A lysine in a loop of the target, an Hsp20/alpha crystallin family protein from Euryarchaeota, lay where the heavy chain (HC) and light chain (LC) of an antibody Fv both made contact. Every structure and change in binding described here was computed, not measured.

Target sequence: MIRRYYIITRDANHSFKENYWHINYCSCNNVEPLTEFNETKESLIATLDMPCVEKEKIEVTSEEKFIRVFAPTTKGFCFKRDINLPFSTYPEKVHATFKKGILVIEIPKKIKHFKVEIK

Starting binder: VH: QVQLVQSGAEVKKPGASVKVSCKASGYTFTNYDINWMRQAPGQGLEWMGWIRVYYNTPTYADKFQGRVTFTLDTSISTAYMELSRLRSDDTAVYYCARDILGGLSGLAYWGQGTLVTVSS VL: DVVMTQSPLSLPVTLGQPASISCRSSQSLQLFPNYYSLHWYLQKPGQSPQLLIYLASNRFSGVPDRFSGSGSGTDFTLKISRVEAEDVGVYYCMQSLEFPDTFGQGTKLEIK

Co-folded model of the target and the binder:
Amino acid sequence: MIRRYYIITRDANHSFKENYWHINYCSCNNVEPLTEFNETKESLIATLDMPCVEKEKIEVTSEEKFIRVFAPTTKGFCFKRDINLPFSTYPEKVHATFKKGILVIEIPKKIKHFKVEIK
Amino acid sequence: QVQLVQSGAEVKKPGASVKVSCKASGYTFTNYDINWMRQAPGQGLEWMGWIRVYYNTPTYADKFQGRVTFTLDTSISTAYMELSRLRSDDTAVYYCARDILGGLSGLAYWGQGTLVTVSS
Amino acid sequence: DVVMTQSPLSLPVTLGQPASISCRSSQSLQLFPNYYSLHWYLQKPGQSPQLLIYLASNRFSGVPDRFSGSGSGTDFTLKISRVEAEDVGVYYCMQSLEFPDTFGQGTKLEIK
Repeated sequence: MIRRYYIITRDANHSFKENYWHINYCSCNNVEPLTEFNETKESLIATLDMPCVEKEKIEVTSEEKFIRVFAPTTKGFCFKRDINLPFSTYPEKVHATFKKGILVIEIPKKIKHFKVEIK
Repeated sequence: QVQLVQSGAEVKKPGASVKVSCKASGYTFTNYDINWMRQAPGQGLEWMGWIRVYYNTPTYADKFQGRVTFTLDTSISTAYMELSRLRSDDTAVYYCARDILGGLSGLAYWGQGTLVTVSS
Repeated sequence: DVVMTQSPLSLPVTLGQPASISCRSSQSLQLFPNYYSLHWYLQKPGQSPQLLIYLASNRFSGVPDRFSGSGSGTDFTLKISRVEAEDVGVYYCMQSLEFPDTFGQGTKLEIK
């Protein structure tokens, strides 16, 4: 279901840059996109269905155990998804592709192997 | 037991419209998208567009833009495709299909097809 | 539009022998490393298409092991290790990376 949103001012006095972003694209209404996770041996793959979004306005940030996705839509609301990872990743190796209104994020796992000596 | 059951065959005259239904069962209807394809007799498959059921957001192939409308009735897990201003070259079997995961991952489940014949 | 080109368009095969169908796209179908939005379908006579392989190399549930997919970039192959009578029909490749989704012309597999 497409929800119609309109611009509503939201605590603009606390942070101009953050509130400017919300005022121009989102009226304080954040929607979680339909999201699916698929795990491989080496990665977690997150697939976010985000219609009505321009690729150039998508923000994906990565930390060692955290991914944030934010994207304003042309319909007056914003997609926002916070992902807490059950493993550590290499933030600089996280890859994202956006096609057909679908954001796909490959999140590599830190995998360490130690050779155990038998005494 | 994912199943897509389409409405029955139709015979139409040029200039008329047709509305094909696609009733889904065996899964959460709003979690997956519905694609529409057609196949003219003896010809290959042609993608007409899709509707993102969760968002009720259709996208149409340019060829059909302005003549096709995708709609939903989520209360009965049913998608509809309406094609207007029919021409004889619109004679085809029309299919609905559900994806695996969004529009990037293939069409796992197909309806049985609906033959639409346009003749004077 | 992404053009999908299949070869051969007609494929007569002896029962029990291998078969191979090629699909080439006019642009790369890479979603990200090792993932390609290229899918294979079989349409048996009088039936709806059925999915065989998705994302270039993944067999869909219930598809026999004799079917396999491979390829990358713009060049993809469907292989049948031992053709059986039930494999008769028209095989289509499909890209779903870019709008509009597009199909190859089809490859008609027949038993000699």

Numbering runs sequentially along each chain. That lysine, target Lys100, touched LC Ser96, Phe99 and Asp101 and HC Gly103. CDR-H2 covered target Leu34, Asp49 and Pro51, while CDR-L1 rested on the strands bearing target Ile45 and Val104. Each mutant was built on the best design so far.

The call for LC D101S was that predicted binding went sharply down. In CDR-L3, Asp101 had formed a salt bridge with target Lys100, which a neutral serine cannot do. Losing that pairing was the likely cause, although the mutant could not be placed reliably.

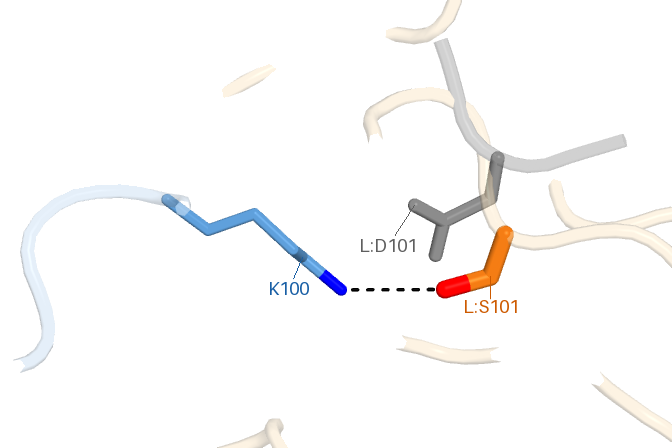
LC D101S beside target Lys100, with the old side chain gray, the new one orange and the target blue. These views use one predicted model apiece and draw its polar contacts as dashes; the text counts only contacts that most of the models share.

With HC G103Q, the binder was predicted to bind less readily. The backbone of this CDR-H3 glycine had hydrogen-bonded to target Lys100. Glutamine may have crowded the loop or changed its shape, but there was no dependable pose to check.

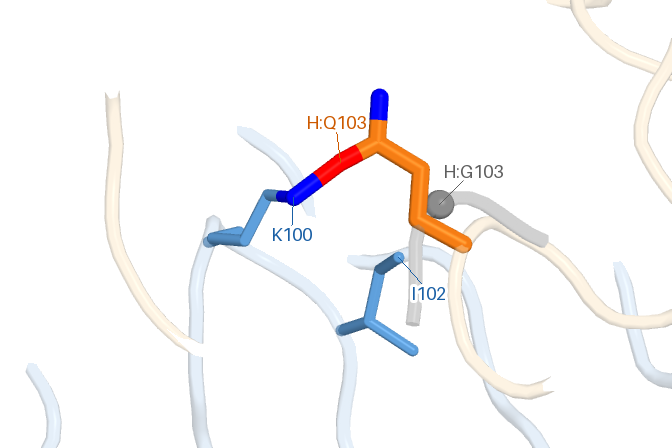
HC G103Q with target Lys100 and Ile102.

Together, LC F32R and Y35R seemed to hurt modelled binding badly. Both CDR-L1 rings had rested against target Ile45, with LC Phe32 also reaching target Val104 and Glu106. The mutant's placement was uncertain, but two charged side chains plausibly suited this largely nonpolar patch poorly.

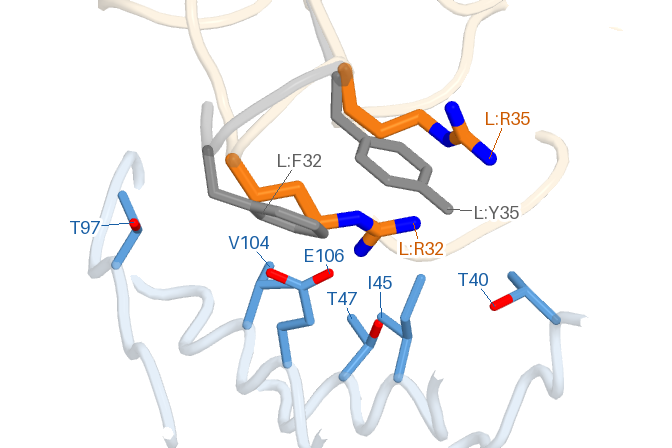
LC F32R and Y35R, laid onto the earlier pose, with target Ile45, Val104 and Glu106.

Judged against the starting design, the HC T57I mutant's predicted hold was far firmer. Threonine in CDR-H2 had only grazed target Pro51, whereas isoleucine packed against it. A nonpolar partner for the proline ring apparently outweighed the contacts HC Arg52 lost with target Gly101. The substitution was kept.

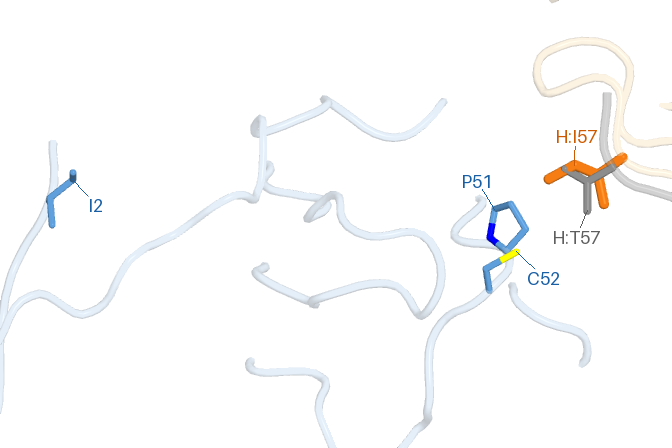
HC T57I with target Ile2, Pro51 and Cys52.

The binder with HC L101F and LC F32L was a stronger predicted hit, and both substitutions were carried forward. In CDR-H3, Leu101 had touched target Asn38, and phenylalanine added target Ile2 and Glu36. LC Leu32 retained target Val104 and Glu106 and picked up Ile45. Broader packing may have helped, but neither change was tested alone.

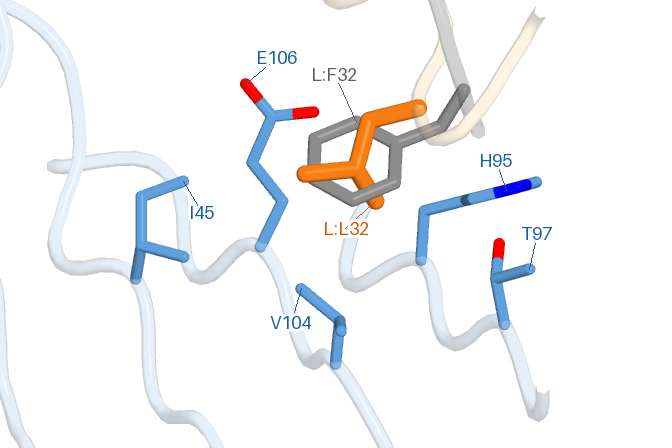
LC F32L with target Ile45, Val104 and Glu106, the old binder laid onto the new pose.

Compared with the best design so far, HC Y54F with Y55G produced much looser computed binding. HC Tyr55 had hydrogen-bonded to the backbone of target Leu34 and Asp49 and packed against them and Tyr20, Pro51 and Phe79. Glycine scarcely reached the target, and as the pose shifted, the ring at HC 54 moved from target Leu34 to Pro51 and Phe77. Removing HC Tyr55 probably contributed.

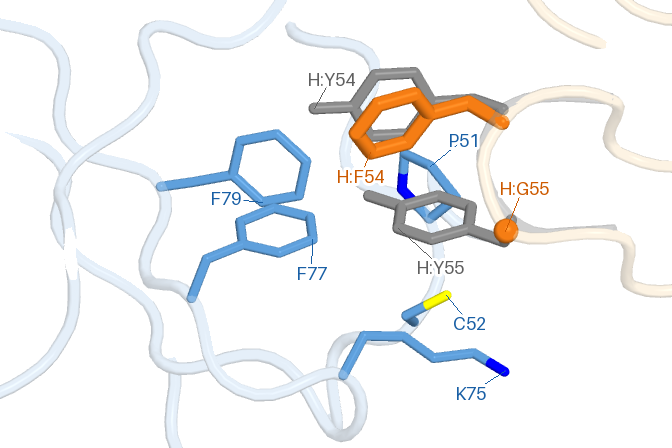
HC Y54F and Y55G with target Pro51, Phe77 and Phe79, the old binder laid onto the new pose.

For HC I57T, the call was a steep drop in predicted binding. The restored threonine again only brushed target Pro51, and HC Tyr55 lost its packing against target Leu34. This reversal supported the value of a nonpolar group beside the proline, and isoleucine stayed.

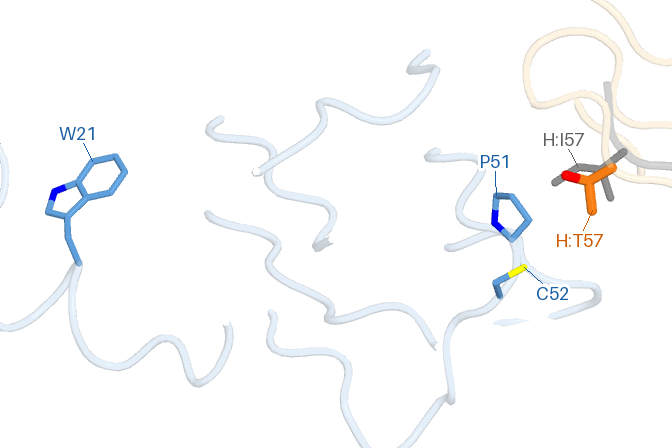
HC I57T with target Trp21, Pro51 and Cys52.

Carrying HC Y32R, the binder was expected to bind about as before. The CDR-H1 tyrosine had packed against and hydrogen-bonded to target Arg4, while arginine instead formed a salt bridge with target Glu36. One interaction seemingly paid for the other, and the tyrosine was retained.

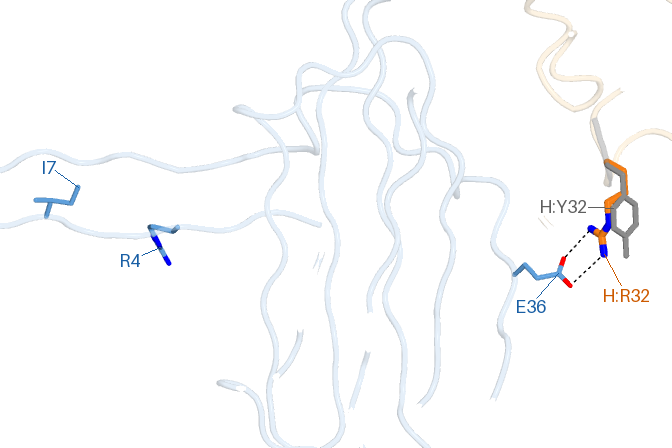
HC Y32R with target Arg4, Ile7 and Glu36.

HC L104E appeared to do great harm to computed binding. The CDR-H3 leucine had lain against target Lys99, Lys100 and Ile102. Glutamate hardly touched this surface, and HC Trp50 and Gly103 lost contacts with target Lys100. Lysines have long hydrocarbon stems, which may explain why a nonpolar neighbor served better here than an opposite charge.

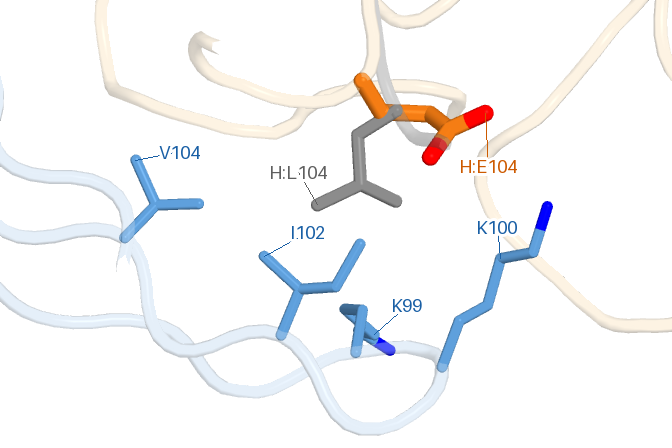
HC L104E with target Lys99, Lys100 and Ile102.

The modelled hold of the LC F99Y mutant was neither firmer nor looser than that of the best design so far. Either ring packed against target Lys100, and the added hydroxyl found no target partner. HC Trp50 lost its packing with target Lys100 and Ile102 at no evident cost. Phenylalanine remained.

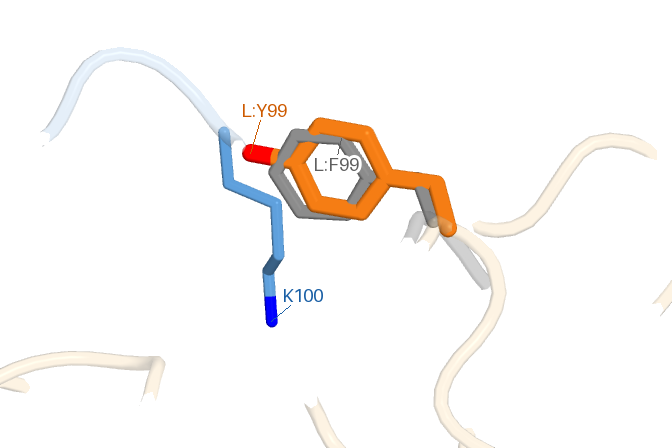
LC F99Y with target Lys100.

The binder with HC R98G was a weaker predicted hit. This CDR-H3 arginine had sat near the like charge of target Arg4, so removing it might have looked helpful. Glycine made no stable contact, however, and the pose shifted, rearranging packing elsewhere. The arginine may have supported the loop's shape, something its target contacts could not show.

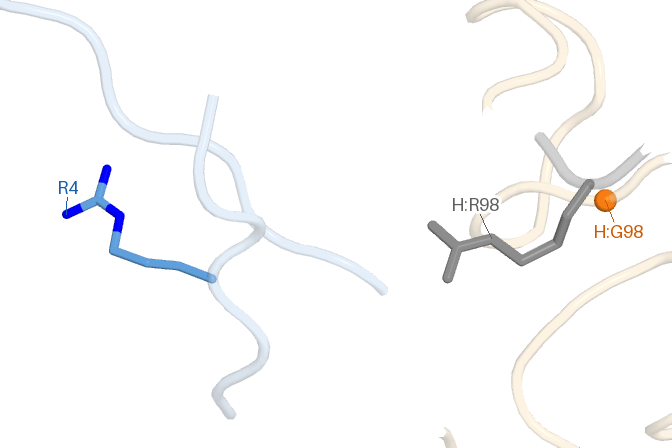
HC R98G with target Arg4.

HC Y54P combined with F101G gave far looser predicted binding. Proline still touched target Leu34, but glycine gave up the ring's packing with target Ile2, Glu36 and Asn38. The binder moved, and HC Tyr55, Gly103 and Leu104 all lost contacts. Proline may have distorted CDR-H2, though the pair's effects could not be separated.

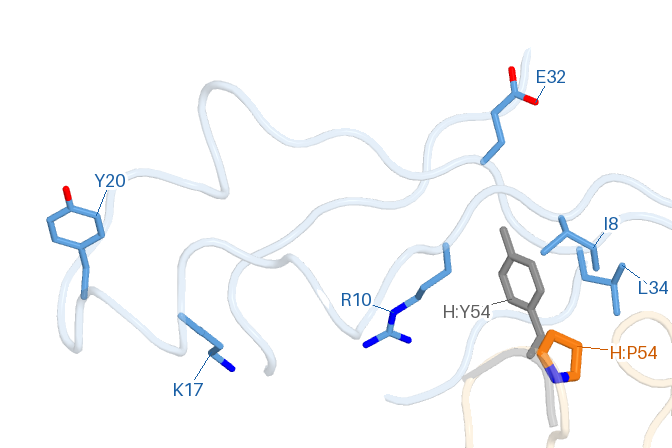
HC Y54P with target Arg10, Tyr20 and Leu34.

The call on HC Y54R with LC L31I was that modelled binding went down. Arginine only skimmed target Leu34, where tyrosine had packed. LC Ile31 met target Val104 but lacked the earlier backbone hydrogen bond to target Thr97. Either loss, or the accompanying shift in pose, could have been responsible.

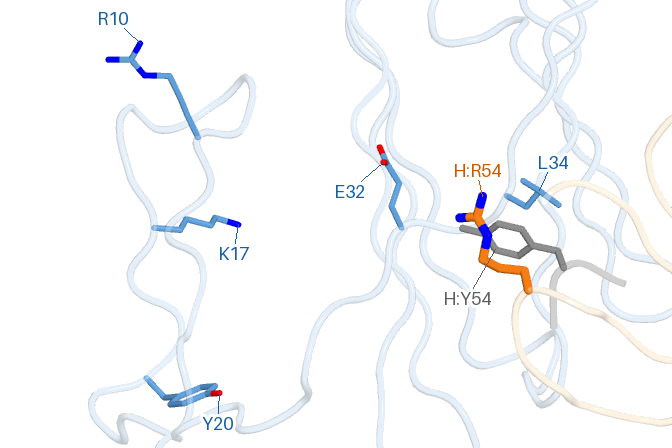
HC Y54R with target Arg10, Glu32 and Leu34.

With HC D33F, the binder was predicted to bind more readily, and this became the best design so far. The CDR-H1 aspartate had faced another negative charge, target Asp49. Phenylalanine packed against that residue and target Ile102, presumably replacing repulsion with useful contact. As the pose adjusted, HC Gly102 gained a backbone hydrogen bond to target Glu36, while HC Gly103 lost its bond to target Lys100.

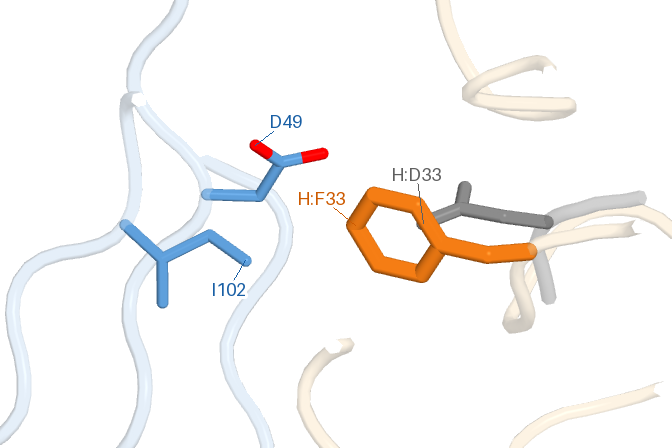
HC D33F with target Asp49 and Ile102.

HC L104M seemed not to matter for computed binding. Methionine preserved leucine's packing with target Lys100 and Ile102 and also reached Lys99. Set beside the glutamate mutant, this suggested that nonpolar character counted for more than exact shape. Leucine was kept.

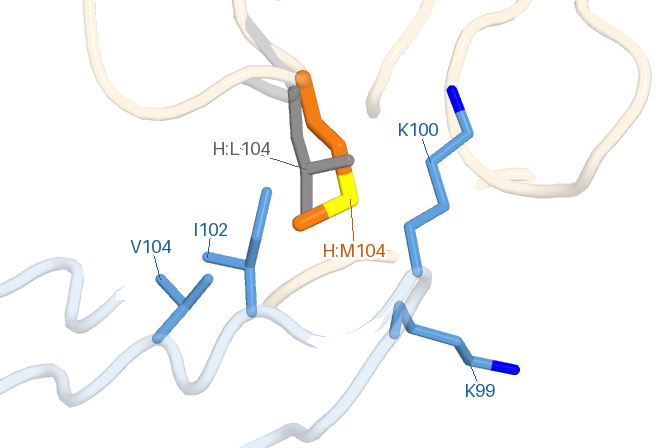
HC L104M with target Lys99, Lys100 and Ile102.

Against the best design so far, the mutant with HC F101G and LC Y35F had a firmer predicted hold, and both substitutions were adopted. HC Phe101 had packed with target Glu36, Asn38 and Thr47, whereas glycine merely grazed target Arg4 and Glu36. In a shifted pose, the LC ring left target Ile45 and Glu106 for Ile2. These contacts did not explain the gain, and neither substitution could be credited alone.

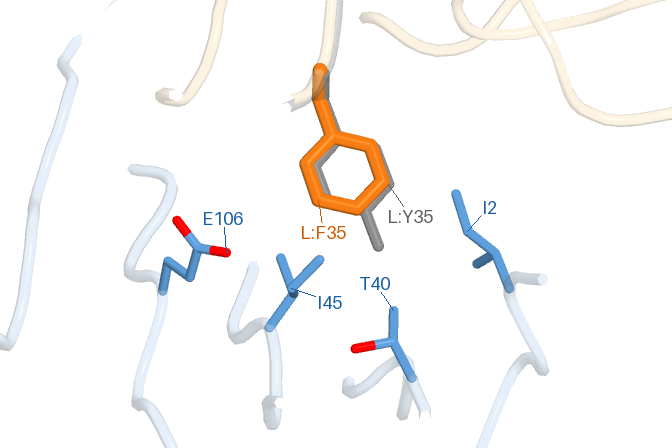
LC Y35F with target Ile2, Ile45 and Glu106, the old binder laid onto the new pose.

The binder with HC Y55N was a much weaker predicted hit. Asparagine made only glancing contact with target Pro51, losing tyrosine's hydrogen bonds to the backbone of target Leu34 and Asp49 and its packing with Asp49, Pro51 and Phe79. It was probably too short, and new contacts from HC Arg52 and Tyr54 to target Asp49 did not compensate.

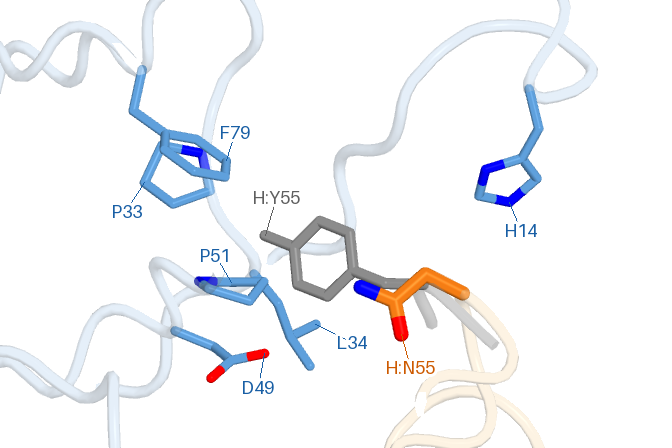
HC Y55N with target Leu34, Asp49, Pro51 and Phe79.

The best design overall differed from the start by HC D33F, T57I and L101G and LC F32L and Y35F. It was predicted to bind far better, with a confidently modelled interface.

Final binder: VH: QVQLVQSGAEVKKPGASVKVSCKASGYTFTNYFINWMRQAPGQGLEWMGWIRVYYNIPTYADKFQGRVTFTLDTSISTAYMELSRLRSDDTAVYYCARDIGGGLSGLAYWGQGTLVTVSS VL: DVVMTQSPLSLPVTLGQPASISCRSSQSLQLLPNFYSLHWYLQKPGQSPQLLIYLASNRFSGVPDRFSGSGSGTDFTLKISRVEAEDVGVYYCMQSLEFPDTFGQGTKLEIK

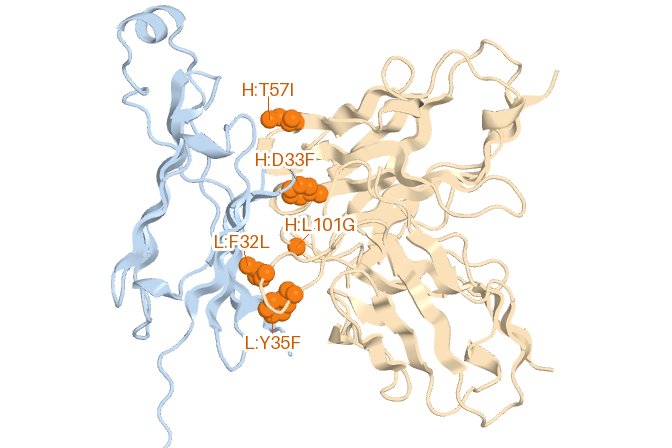
The final complex, with the target pale blue, the binder pale orange and side chains that differ from the start as orange spheres.

Around target Lys100, the predictions favored an acidic partner at LC 101 and a nonpolar side chain at HC 104, and accepted either phenylalanine or tyrosine at LC 99. Around target Leu34, Asp49 and Pro51, they favored tyrosine at HC 55 for both packing and hydrogen bonds, isoleucine at HC 57, and phenylalanine over aspartate at HC 33. Support for tyrosine at HC 54 and nonpolar residues at LC 32 and 35 came only from paired substitutions, and HC 101 did not require a large side chain.

The predictions argued against shortening HC Tyr55, enlarging HC Gly103, removing the charge of LC Asp101, or placing charges at HC 104 or at LC 32 and 35 together. Relieving a like-charge pair was favored at HC 33, where the replacement also packed against the target, but not at HC 98, where glycine offered no steady contact.